# Nanobody mutations against a Branchiostoma RING-type protein

A proline in a cysteine-bearing loop marks this site on a RING-type domain-containing protein from Branchiostoma. The binder is a nanobody. All structures and binding effects here are computed, not measured.

Target: MREDIYKDLECDYLAQVEDVLEHSSPKRHQGKQLQAIMTTFERENLTCCVHLGVFEKNPRLLPCLHHLCDDCLTALMRNSITFRCPLCMKKYMVPWKGVEAFNQDPRLMSLRNKLKQAMNRNRTTLRQLLNSALLPWV

Starting nanobody: QVQLVESGGGLVRPGGSLRLSCAASGSPISKYFMGWYRQAPGKQRELVARILRGGSTYYADSVKGRFTISRDNAKNAVYLQMNSLKPEDTAVYYCNADLYFDPDADYWGQGTQVTVSS

Numbering is sequential along each chain, not by an antibody scheme. Mutated residues are the nanobody's, and the residues they contact are the target's. Each variant is built on and compared with the incumbent, the best design so far.

## Lysine in place of Leu52

The nanobody's Leu52, in CDR2, packs against Cys49, Pro86 and Leu87. With lysine, predicted binding deteriorates sharply. No reliable pose emerges, plausibly because this nonpolar patch cannot compensate a buried charge.

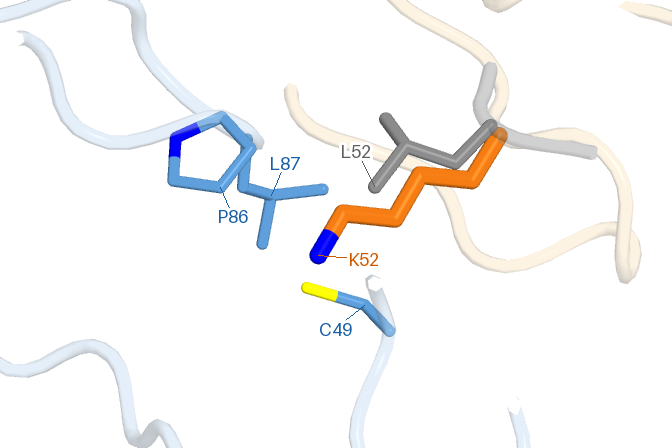
Lysine 52 (orange) and the old leucine (gray), overlaid on the earlier pose beside target Cys49, Pro86 and Leu87 (blue). Here and below, any dashes link polar atoms that lie close in one sampled model; the text counts only contacts that most of the models share.

## Isoleucine in place of Tyr58

Tyr58, also in CDR2, rests on His66, Leu87 and Cys88. With isoleucine, modelled binding drops steeply and placement becomes uncertain. A short, branched side chain probably cannot cover the same surface as the ring.

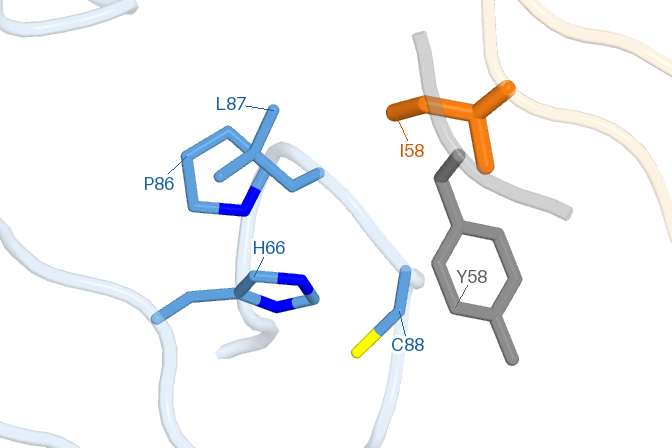
Isoleucine in place of Tyr58, with target His66, Leu87 and Cys88.

## Phenylalanine in place of Leu52

Phenylalanine replaces the leucine facing Cys49, Pro86 and Leu87. We'd expect binding to be much weaker than the incumbent's. The pose is unresolved, suggesting that shape matters here as well as hydrophobicity.

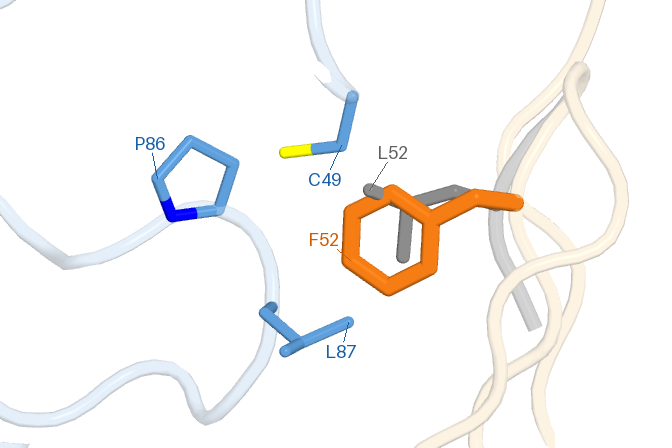
Phenylalanine in place of Leu52, with target Cys49, Pro86 and Leu87.

## Arginine in place of Tyr58

Arginine replaces the ring lying against His66, Leu87 and Cys88. It strongly destabilizes the predicted complex, leaving no dependable pose. A flexible, charged chain seems a poor substitute for an aromatic face.

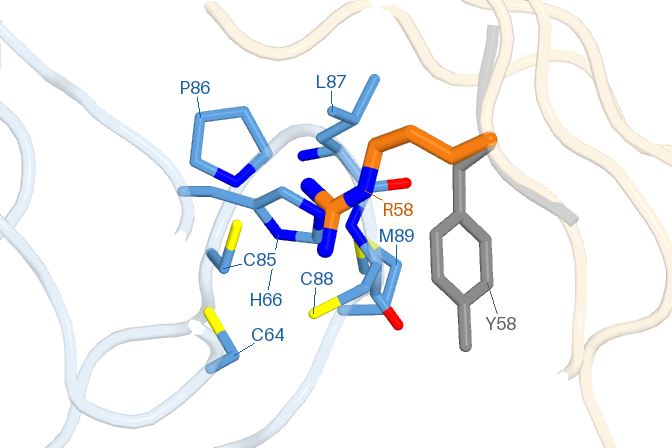
Arginine in place of Tyr58, overlaid near target His66, Leu87 and Cys88.

## Lysine in place of Tyr100

Tyr100, in CDR3, packs against Leu76 and Arg84 and hydrogen-bonds to the Arg84 backbone. With lysine, computed binding deteriorates badly. No clear pose forms; losing the ring and bringing positive charge near Arg84 may both hurt.

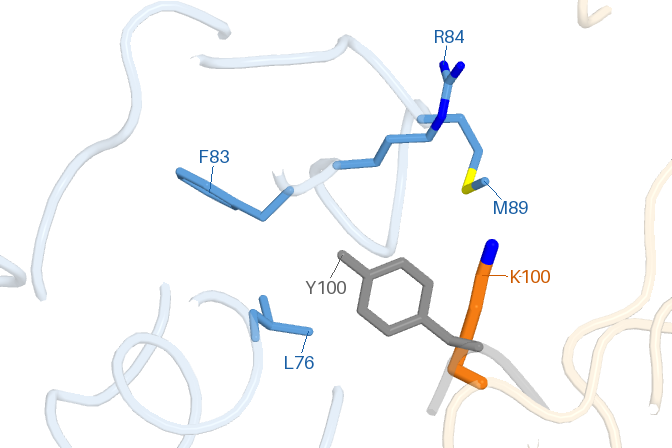
Lysine in place of Tyr100, overlaid near target Leu76 and Arg84.

## Tyrosine in place of Arg53

Arg53, in CDR2, hydrogen-bonds to the Val50 backbone. With tyrosine, predicted binding goes up, and this variant becomes the incumbent. Tyr53 retains a bond to that backbone and also packs against Val50 and the target's Leu52, so added nonpolar contact is the likely benefit.

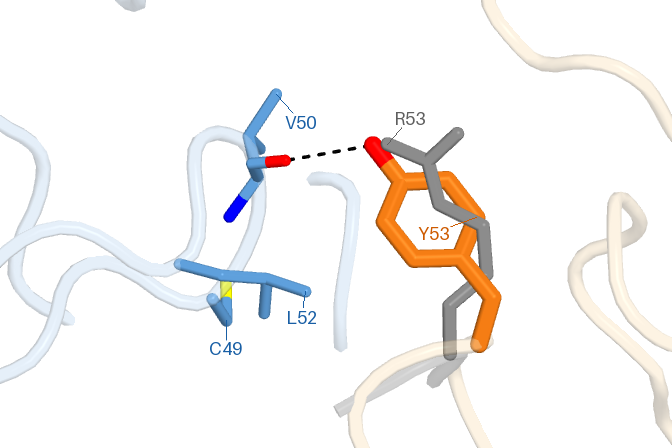
Tyrosine in place of Arg53, with target Cys49, Val50 and Leu52.

## Trp53, Leu54, Phe100 and Ser101

This variant puts tryptophan in place of Tyr53, leucine in place of Gly54, phenylalanine in place of Tyr100 and serine in place of Phe101. Tyr53 and Tyr100 have the contacts just described, Gly54 grazes the target's Leu52, and Phe101 covers Val50, Ala75 and Leu76. We'd expect far weaker binding.

Trp53 keeps only its Val50 packing, Leu54 meets the target's Leu52, and the nanobody's Phe33 settles against Pro86. Ser101 makes no lasting contact, while Phe100 moves into the vacated patch. One ring now serves where there were two, a possible cost, though no mutation can be blamed individually.

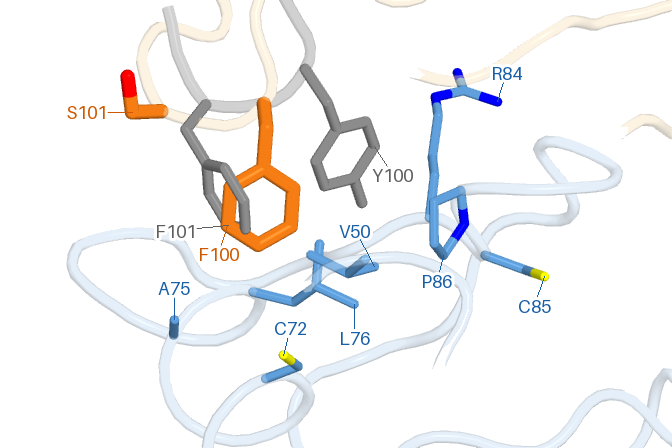
Phenylalanine 100 and serine 101, with target Val50, Ala75, Leu76 and Arg84.

## Val33, Gln57, Gln58 and Leu101

Valine goes in place of Phe33, glutamine in place of both Thr57 and Tyr58, and leucine in place of Phe101. Phe33 only brushes Pro86, and Thr57 Leu87, whereas Tyr58 and Phe101 pack against their respective patches. Together the mutations severely destabilize the modelled complex, and no convincing pose remains. Losing Tyr58 could suffice, given the earlier variants, but the effects are inseparable.

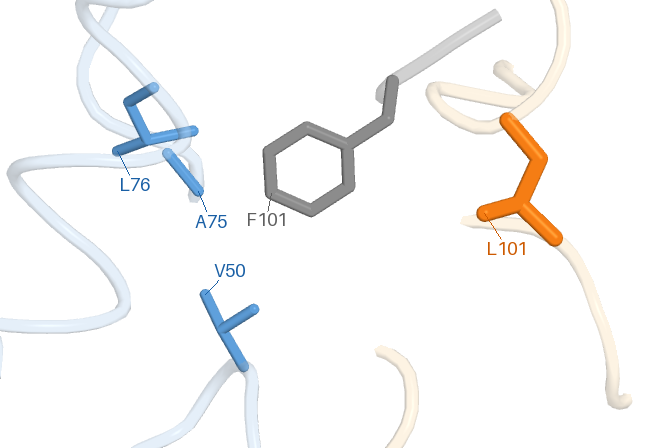
Leucine in place of Phe101, overlaid near target Val50, Ala75 and Leu76.

## Phenylalanine in place of Tyr100

This mutation removes only the hydroxyl from the residue contacting Leu76 and Arg84. Predicted binding holds steady, so the incumbent stays. Phe100 loses the backbone hydrogen bond but keeps both packing partners and adds Cys85, Pro86 and Met89, which may offset the loss.

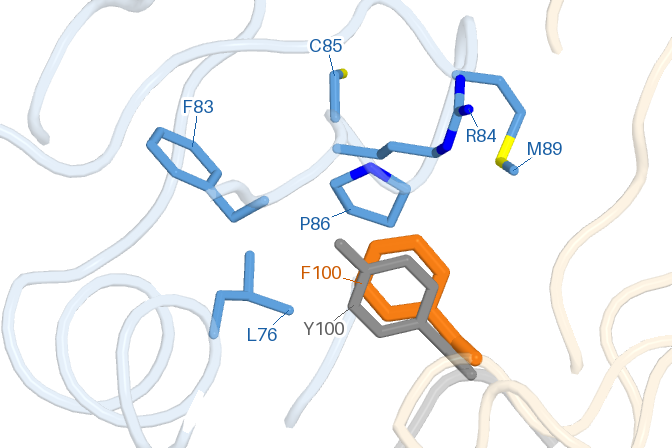
Phenylalanine in place of Tyr100, with target Leu76, Arg84, Pro86 and Met89.

## Arg52, Glu53, Pro100 and Trp101

Arginine goes in place of the nanobody's Leu52, glutamate in place of Tyr53, proline in place of Tyr100 and tryptophan in place of Phe101. Between them, the old residues cover Cys49, Val50, Leu76, Pro86 and their neighbors. Computed binding falls heavily, with no trustworthy pose. Arg52 recalls the earlier lysine, but any of these mutations could contribute.

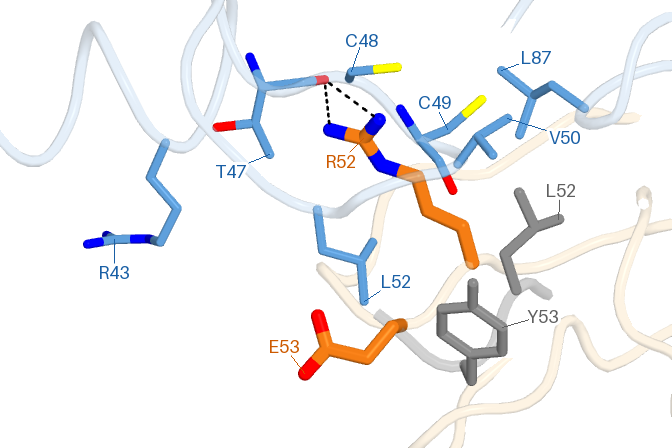
Arginine 52 and glutamate 53, with target Cys49, Val50, Leu52 and Leu87.

## Lysine in place of Tyr58

Lysine replaces the tyrosine on His66, Leu87 and Cys88. We'd expect much weaker binding than the incumbent's. Placement is again uncertain, consistent with this surface preferring a broad ring.

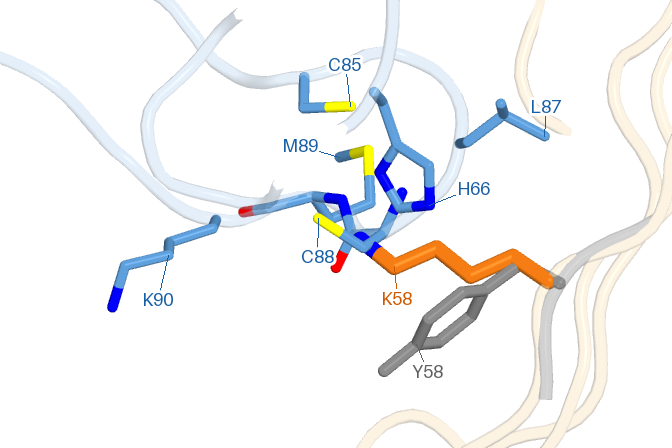
Lysine in place of Tyr58, overlaid near target His66, Leu87 and Cys88.

## Phenylalanine in place of Arg50

Arg50, in CDR2, hydrogen-bonds to the Pro86 backbone and packs against Met89. Phenylalanine greatly destabilizes the predicted complex. No firm pose is found, perhaps because the ring cannot donate a hydrogen bond.

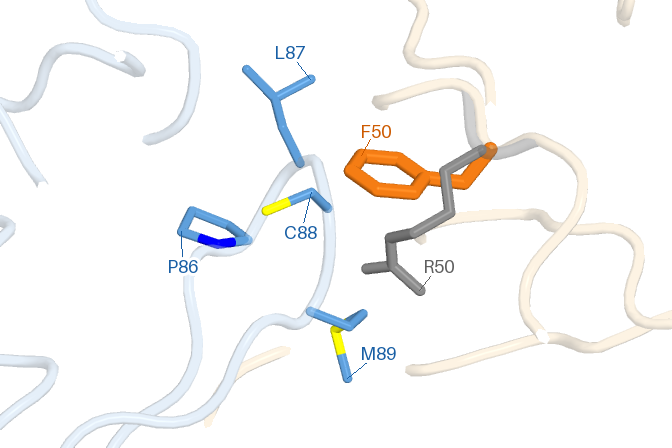
Phenylalanine in place of Arg50, overlaid near target Pro86 and Met89.

## Leu53, Phe56, Glu57 and Phe100

This variant has leucine in place of Tyr53, phenylalanine in place of both Ser56 and Tyr100, and glutamate in place of Thr57. Tyr53 engages Val50 and the target's Leu52, and Tyr100 engages Leu76 and Arg84. Ser56 grazes Cys49 and Leu87, and Thr57 grazes Leu87. Modelled binding improves, and all four mutations carry forward.

Phe56 spreads over the target's Thr47, Cys48, Cys49 and Leu52. Leu53 gives up the hydrogen bond and, like Glu57, makes only glancing contact. Phe100 packs as it did alone, when it was neutral. The new surface under Phe56 is a plausible explanation, but no variant isolates it.

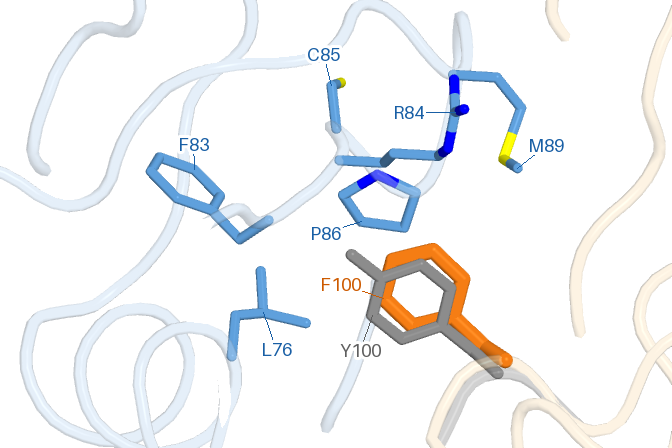
Phenylalanine in place of Tyr100, with target Leu76, Arg84, Cys85 and Pro86.

## Asparagine in place of Phe33

Phe33, in CDR1, just brushes Pro86. With asparagine, predicted binding rises, giving a new incumbent. Asn33 has no persistent target contact, and Phe100 leaves Leu76. The contacts do not explain the gain.

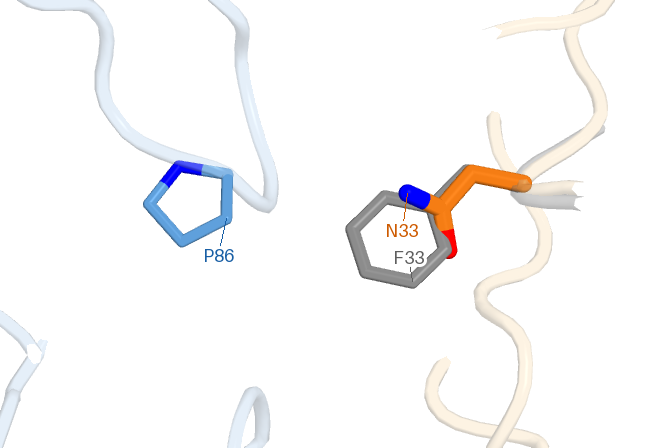
Asparagine in place of Phe33, with target Pro86.

## Arginine in place of Tyr58, on the Asn33 design

Arginine again replaces Tyr58, which still lies on His66, Leu87 and Cys88. We'd expect far weaker binding. There is no reliable pose, so the gains elsewhere apparently cannot make up for this ring.

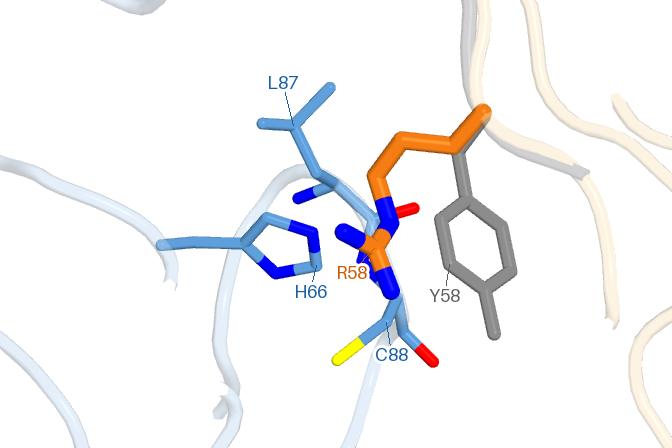
Arginine in place of Tyr58, overlaid beside target His66, Leu87 and Cys88.

## Methionine in place of Arg50

Arg50 now hydrogen-bonds to the backbones of both Pro86 and Leu87 while packing against Met89. Methionine profoundly destabilizes the computed complex and leaves the pose undefined. It is long and flexible but, like phenylalanine, lacks a donor, which points to those hydrogen bonds.

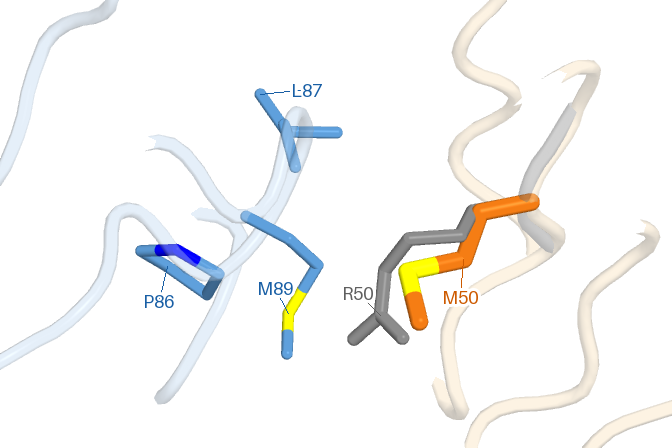
Methionine in place of Arg50, overlaid near target Pro86, Leu87 and Met89.

## The final design

The best design carries Asn33, Leu53, Phe56, Glu57 and Phe100. It is predicted to bind far better than the starting nanobody, with a confidently modelled interface.

Final nanobody: QVQLVESGGGLVRPGGSLRLSCAASGSPISKYNMGWYRQAPGKQRELVARILLGGFEYYADSVKGRFTISRDNAKNAVYLQMNSLKPEDTAVYYCNADLFFDPDADYWGQGTQVTVSS

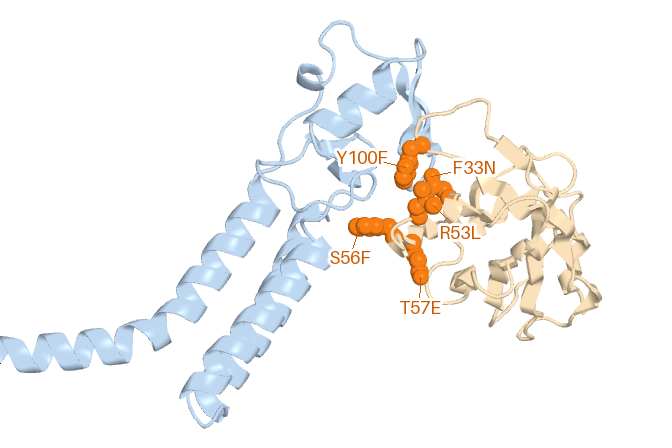
The final complex, with the target pale blue, the nanobody pale orange and changed side chains as orange spheres.

## What this target wants

The predictions favor close packing and backbone hydrogen bonds along the target's Pro86 to Met89 loop. On the nanobody, that means arginine at 50 to bond to the backbone, leucine at 52 against Cys49, Pro86 and Leu87, and tyrosine at 58 over His66, Leu87 and Cys88. Framework Leu47, never mutated, adds contact with Cys88 and Met89.

Aromatic rings appear to suit the flanks. Phe56 covers the target's Thr47 to Cys49 stretch, Phe100 ends up on Val50 and Pro86, and Phe101 covers Val50, Ala75 and Leu76, although neither 56 nor 101 is tested alone. Position 100 accepts tyrosine or phenylalanine, 53 has room to vary, and 33 does better with asparagine than phenylalanine.

The predictions argue against positive charge at 52, 58 or 100, a bulky ring at 52, a small aliphatic side chain at 58, and nonpolar replacements for Arg50.